A tyrosine on a strand, with a nonpolar loop and an acidic helix nearby, marks this site on a YdhG-like domain-containing protein from Campylobacterota. The binder is a nanobody. All structures and effects on binding described here come from prediction, and none from the laboratory.

Target: MQYDLDMKGEFSDIFKKIRDILLSYPEIKELKNAKQTSYSDKYGVIIMMRPKGKHYVLAFGKGYKLADKYPVLGGSGKIVRHLYFKSADEVDEQLIRELIEESFVLGMEAYELKKLRCSLKVNYLKS

Starting nanobody: QVQLQESGGGLVQAGGSLRLSCAASGSFSSIYSMGWYRQAPGKLRELVAAIYSDGSTNYADSVKGRFTISRDNAKNTVYLQMNSLKAEDTAVYYCNAYVFQGGRLLEYWGQGTQVTVSS

Modelled complex:
Amino acid sequence: MQYDLDMKGEFSDIFKKIRDILLSYPEIKELKNAKQTSYSDKYGVIIMMRPKGKHYVLAFGKGYKLADKYPVLGGSGKIVRHLYFKSADEVDEQLIRELIEESFVLGMEAYELKKLRCSLKVNYLKS
Amino acid sequence: QVQLQESGGGLVQAGGSLRLSCAASGSFSSIYSMGWYRQAPGKLRELVAAIYSDGSTNYADSVKGRFTISRDNAKNTVYLQMNSLKAEDTAVYYCNAYVFQGGRLLEYWGQGTQVTVSS
């Protein structure tokens, strides 16, 4: 598992520091696979962590919506945006908490909009 | 404290080219990203281009293929090469940087440089 590599690897200080921030939220569940360590709430993936080259990467599952408010996020994909770290001294806890909490809000908003659209579809079809 | 010094703005004919520069100076650990925003009168400030610490870049759709962002890490300087300029590119162009400073990722803005594209 990538988790086991990151706990002992060259980015372990970065991984542990960010992991401690993430797990301070009781809503968040940690999921492990061979590629990355993922962090989700009940609405979906918030953050995925893995090394890439000389950087440790936080990928944000709702990144393109976050990027409108947080231009610091890099990457050019359709959905995912990134923060990049070379050392634990580069971990800005306040910024990461803001991004986590905004991700909770975005997930909840998407769920509520989907629920509303389903309700409106049902009412329209009954008319 | 961090200062961003812009240069290279001015008046240019449509179809022409300009190169903007922005140098970061002051007290910081490292630069996370640098980029350019622009604001035309009566419009919101918009991203033009950004370059991040891993070398990746973002561009506004309206400038893709015409503008190129690049960086000289030794000089802490970002450049914006603007080709095939159009009247709609007329705006104040602002340098933006995110820098690491005392364990925090802080945002800084330049004072802006005017780019005017005449028809």

Numbering runs sequentially along each chain, with no antibody scheme. That tyrosine is the target's Y84, the loop spans P71 to S76, and the acidic stretch includes D89, E90 and D92. Each step alters the incumbent, the best design so far, and its swaps are kept only if they improve on it.

Q: The binder's L105, in CDR3, rests against target V72 and L95, and its backbone hydrogen-bonds to target D92. What does L105K do to the predicted strength of the complex?

A: It weakens it greatly, and no reliable pose emerges. A charged side chain probably suits this nonpolar patch poorly.

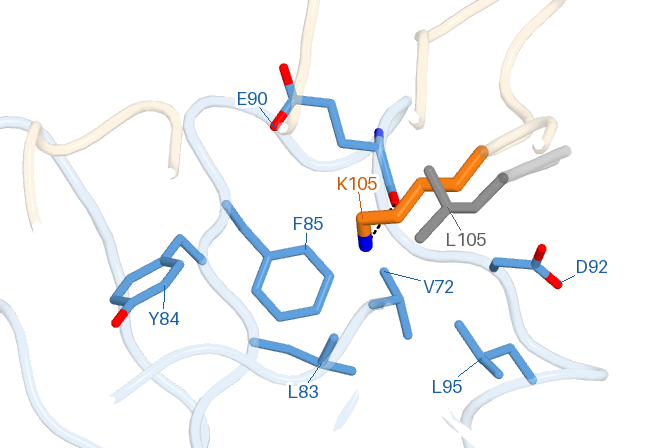
L105K near target V72, D92 and L95, with the old side chain gray, the new one orange and target residues blue. The close-ups each come from a single predicted structure, whose polar contacts are dashed; the text follows the consensus of the predictions, so the two can differ.

Q: In CDR1, binder Y32 contacts target V72 and Y84 and hydrogen-bonds to the V72 backbone. In CDR3, G103 grazes target D89, V91 and D92. Is Y32W with G103D a favourable change?

A: No, it is predicted to be very unfavourable, leaving the pose uncertain. Tryptophan may be too bulky, or aspartate may repel the target's acids. The paired swaps cannot be separated.

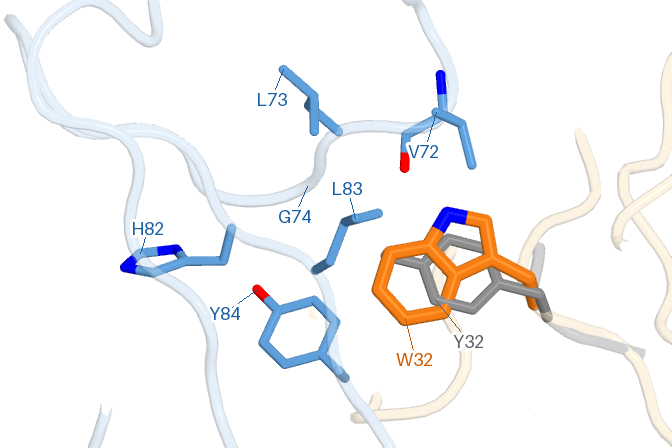
Y32W overlaid on the incumbent's pose, near target V72, L83 and Y84.

Q: The binder's F100, in CDR3, lies against target E90. Does F100I undermine what the incumbent does well?

A: No, it builds on it in the prediction, and F100I joins the incumbent. Isoleucine keeps the E90 contact, and binder Y32 now reaches E90 too. Binder Y32 and Y52 lose their hydrogen bonds to the backbones of target V72 and P71, and binder L105 leaves V72. The smaller side chain may let the loops resettle, though the contacts do not clearly explain the gain.

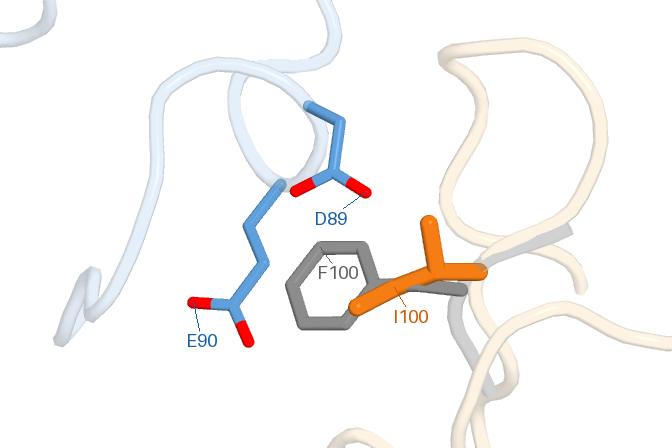
F100I beside target D89 and E90.

Q: Binder S56, in CDR2, only brushes target Y84. Would S56N be a gain or a loss?

A: A large predicted loss, with no dependable pose. So faint a contact explains little, although there may be no room for a larger side chain.

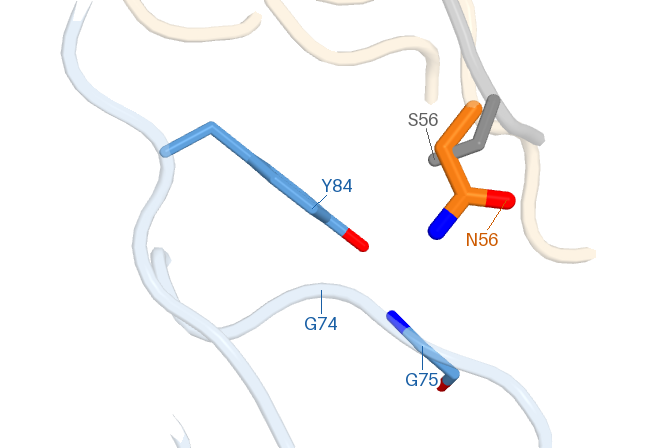
S56N overlaid on the incumbent's pose, near target G74, G75 and Y84.

Q: Binder Y98, in CDR3, covers target P71 and V72. Claim: the Y98W variant and the incumbent bind about equally. True or false?

A: False; the variant is expected to bind far worse, and its placement is uncertain. Proline and valine make good partners for an aromatic ring, but tryptophan's double ring may not fit here.

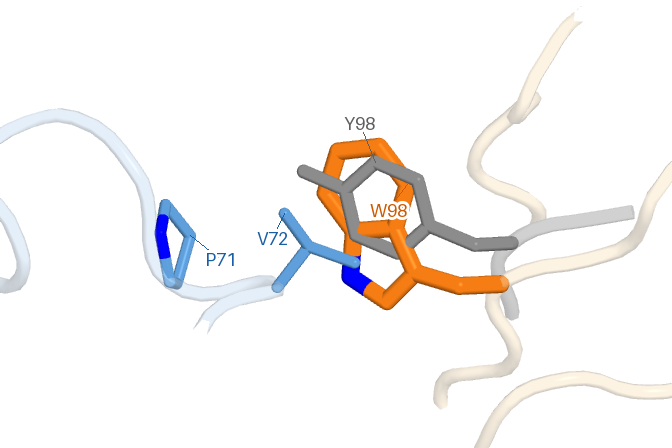
Y98W beside target P71 and V72.

Q: Binder Y52, in CDR2, nestles against target L73, G74 and Y84. What does Y52P do to the strength of the complex?

A: It sharply weakens the modelled complex, which no longer has a convincing pose. Proline removes the aromatic surface and may also distort CDR2.

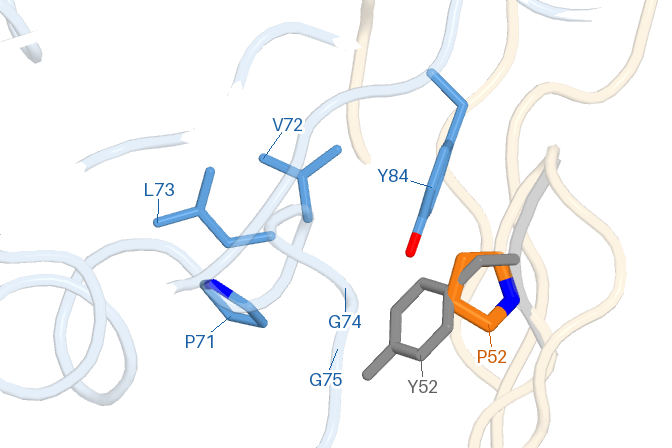
Y52P overlaid on the incumbent's pose, near target L73, G74 and Y84.

Q: Binder Y32 now touches target V72, L83, Y84 and E90, and hydrogen-bonds to the Y84 backbone. Could you say whether Y32F is favourable?

A: It is strongly unfavourable in the prediction, and the pose becomes unreliable. Only the hydroxyl is removed, suggesting that a ring in this spot needs its polar tip.

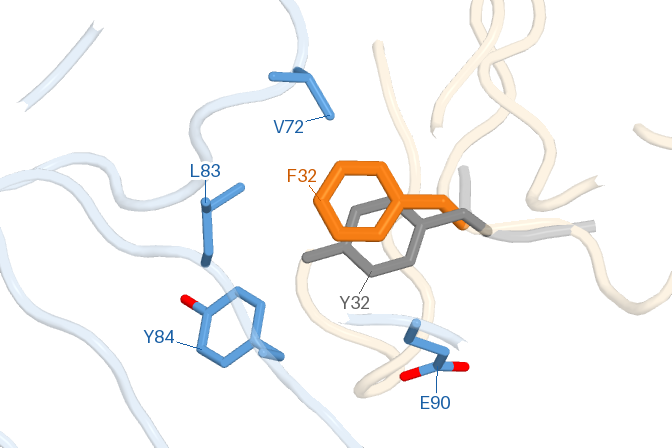
Y32F overlaid on the incumbent's pose, near target V72, L83, Y84 and E90.

Q: Binder Y52 meets target L73, G74 and Y84, while its CDR2 neighbour D54 meets target H55 and Y84. Does Y52F with D54S undermine the incumbent?

A: Yes, predicted binding falls. Both new residues keep the old contacts, F52 adds target V72, and binder S56 hydrogen-bonds to target Y84, but binder Y32 loses target E90. The missing hydroxyl or the missing charge could be responsible.

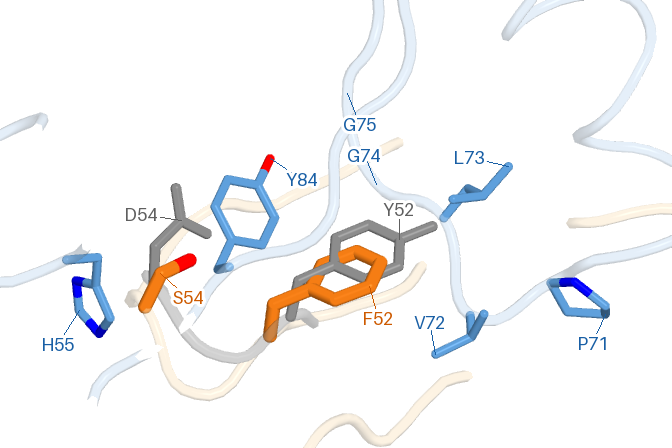
Y52F and D54S near target H55, V72, L73, G74 and Y84.

Q: With binder Y52 still against target L73, G74 and Y84, would Y52N be a gain or a loss?

A: A heavy loss in the model, which finds no trustworthy pose. Asparagine is polar but probably too short to replace the ring's broad contact.

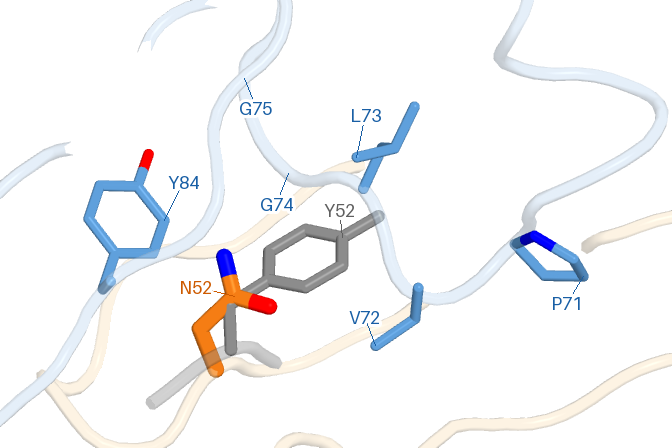
Y52N overlaid on the incumbent's pose, near target L73, G74 and Y84.

Q: Binder Y98 lies on target P71 and V72. Binder R104, also in CDR3, runs along target D92 and Q94 and hydrogen-bonds to Q94. Claim: Y98D with R104G binds about as well as the incumbent. True or false?

A: False; predicted binding is far worse, with no settled pose. One swap puts a charge by a nonpolar loop and the other removes a positive charge beside an acid. Either could do the damage.

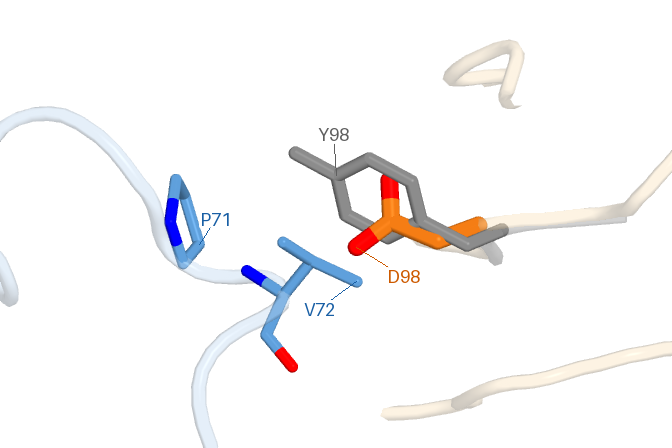
Y98D overlaid on the incumbent's pose, near target P71 and V72.

Q: Binder L105 now touches target D92 and L95, with its backbone hydrogen-bonded to D92. What does L105V do to the strength of the complex?

A: It strengthens it in the prediction, so L105V is carried forward alongside F100I. Valine keeps these contacts, and binder S30 gains a hydrogen bond to target E90. Unlike lysine, valine stays nonpolar, and its compact shape may seat CDR3 better.

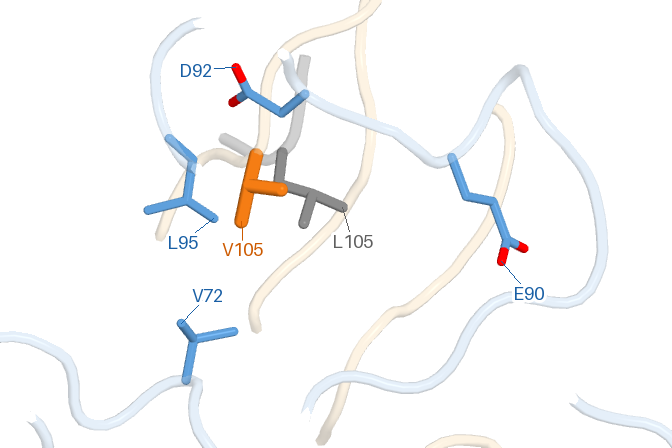
L105V near target V72, D92 and L95.

Q: Binder G103 skims target V91 and D92. Binder R104 lies along target D92 and Q94, with a salt bridge to the first and a hydrogen bond to the second. Is G103K with R104N favourable?

A: No, it is computed to be highly unfavourable, and the pose is in doubt. Moving the positive charge back one position may forfeit the salt bridge, or the loop may need glycine's flexibility.

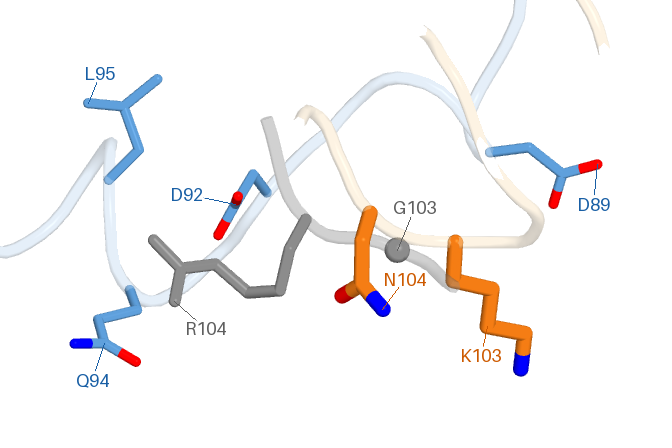
G103K and R104N near target D89, D92, Q94 and L95.

Q: Binder Y52 continues to contact target L73, G74 and Y84. Does Y52F on its own undermine the incumbent?

A: Yes, severely, according to the prediction. Phenylalanine keeps target L73 and G74 but loses Y84, while binder N58 gains a hydrogen bond to the target's G75 backbone. The hydroxyl may help position the ring, even though it has no evident hydrogen bond in the incumbent.

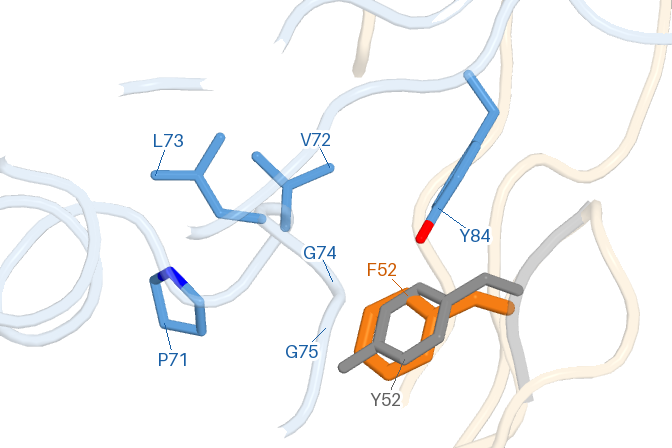
Y52F near target L73, G74, G75 and Y84.

Q: Binder Y32 now sits against target V72, L83 and E90 and hydrogen-bonds to the E90 backbone. Would Y32N be a gain or a loss?

A: Neither; predicted binding is about level, so the incumbent stays. Asparagine makes only glancing contact with target V72 and L83, but new hydrogen bonds link binder Y52 to the target's P71 backbone and binder D54 to target Y84. These may compensate. A small polar residue seems acceptable where a purely nonpolar ring is not.

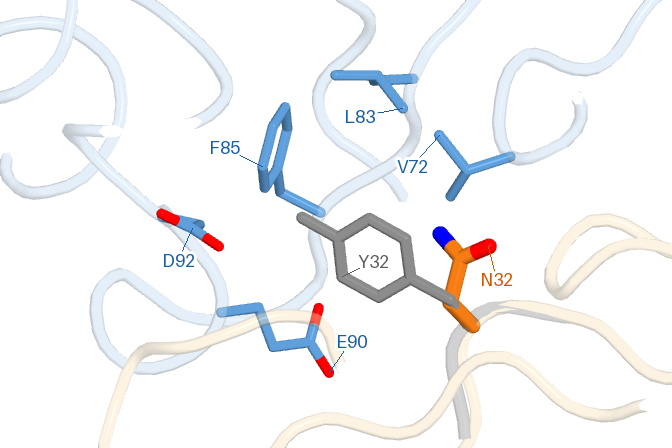
Y32N near target V72, L83 and E90.

Q: Binder S30, in CDR1, hydrogen-bonds to target E90. Claim: the S30Q variant and the incumbent bind about equally. True or false?

A: False; the variant is predicted to bind worse. Glutamine touches target E90 without the hydrogen bond, perhaps because it is too long to reproduce serine's geometry.

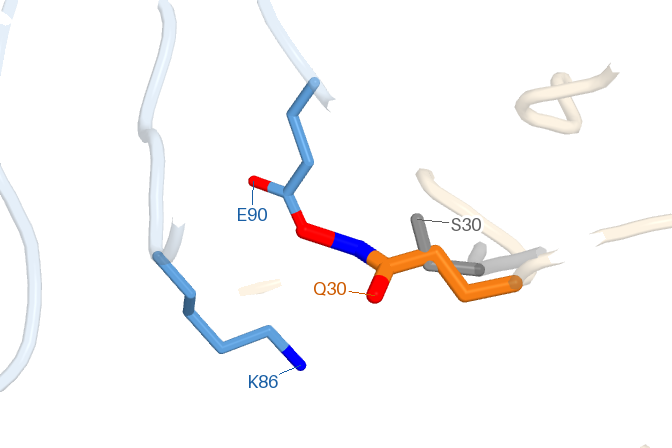
S30Q near target K86 and E90.

Q: Binder I100 leans on target E90, and G102, further along CDR3, has no lasting target contact. What does I100F with G102N do to the strength of the complex?

A: It strengthens the predicted complex, and both swaps enter the incumbent. The restored phenylalanine spreads across target D89, E90, V91 and D92, while N102 stays clear of the target. Binder Y32 gains target F85, and binder S30 loses its bond to E90. Since isoleucine won earlier, the better choice at 100 may depend on the surrounding loop, or N102 may help by shaping CDR3. Neither swap can be credited alone.

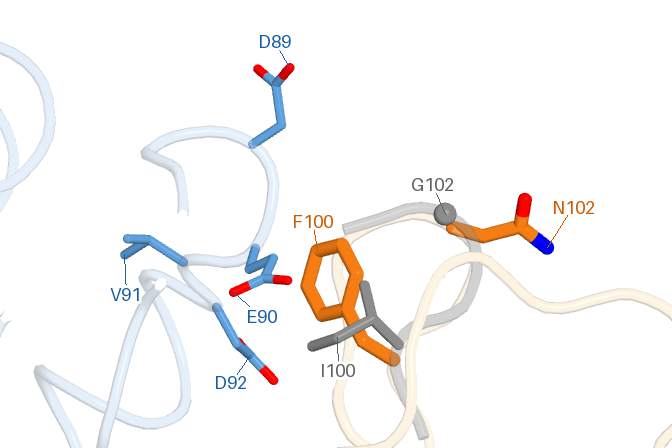
I100F and G102N near target D89, E90, V91 and D92.

Q: Binder S53, in CDR2, hydrogen-bonds through its backbone to target H55. Would you call S53D favourable?

A: No, it is unfavourable in the model. Aspartate hydrogen-bonds to target H55 and forms a salt bridge with target K86, but it also comes close to target E90, and binder Y32 loses target F85. Repulsion between the acids may outweigh the new bridge.

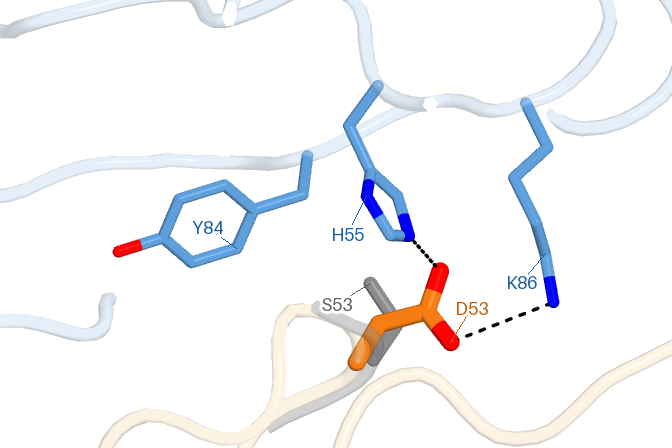
S53D near target H55, Y84 and K86.

Q: Binder Y52 rests on target L73, G74 and Y84. Does Y52L undermine the incumbent?

A: Yes, predicted binding drops steeply and no firm pose remains. Nonpolar bulk alone seems insufficient. Taken together, the swaps here suggest that both the ring and its hydroxyl matter.

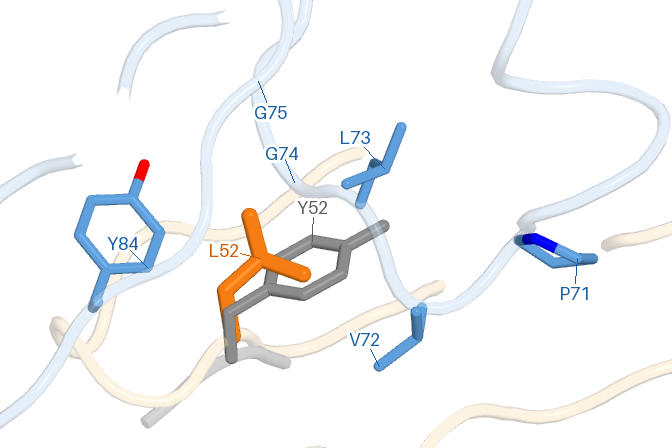
Y52L overlaid on the incumbent's pose, near target L73, G74 and Y84.

The best design overall is the one made by I100F with G102N. Position 100 has returned to phenylalanine, so it differs from the start only by G102N and L105V. It is predicted to bind far better than the start, with a confidently modelled interface.

Final nanobody: QVQLQESGGGLVQAGGSLRLSCAASGSFSSIYSMGWYRQAPGKLRELVAAIYSDGSTNYADSVKGRFTISRDNAKNTVYLQMNSLKAEDTAVYYCNAYVFQNGRVLEYWGQGTQVTVSS

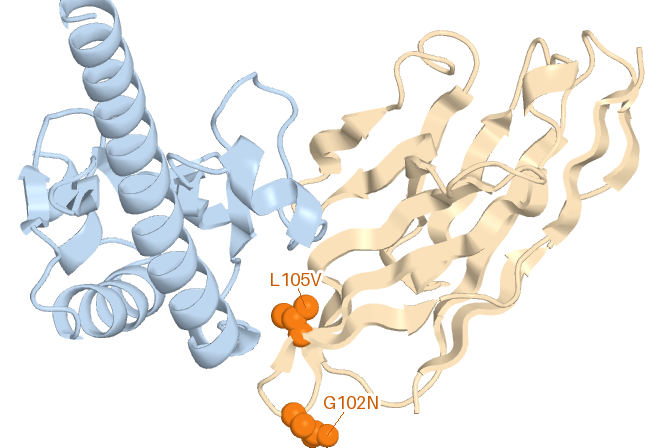
The final complex, with the target pale blue, the binder pale orange and side chains that differ from the start as orange spheres.

Against this target, the predictions favour tyrosine at binder position 52, lying on target L73, G74 and Y84, and at 98, over target P71 and V72. Binder Y32 spans target V72, L83 and F85 and bonds to the E90 backbone, although asparagine does about as well there. Binder S53 and D54 meet target H55, with D54 also against Y84.

Along the acidic stretch, the predictions favour a nonpolar residue at binder position 100 and a compact valine at 105, beside target L95 with its backbone bonded to D92. The best design also has asparagine at 102 and retains G103 and R104, the latter salt-bridged to target D92, though these three were only changed in paired swaps. The predictions argue against replacing binder Y52, and against phenylalanine at 32, tryptophan at 98, lysine at 105, an acid at 53 near target E90, and longer amide side chains in place of the serines at 30 and 56.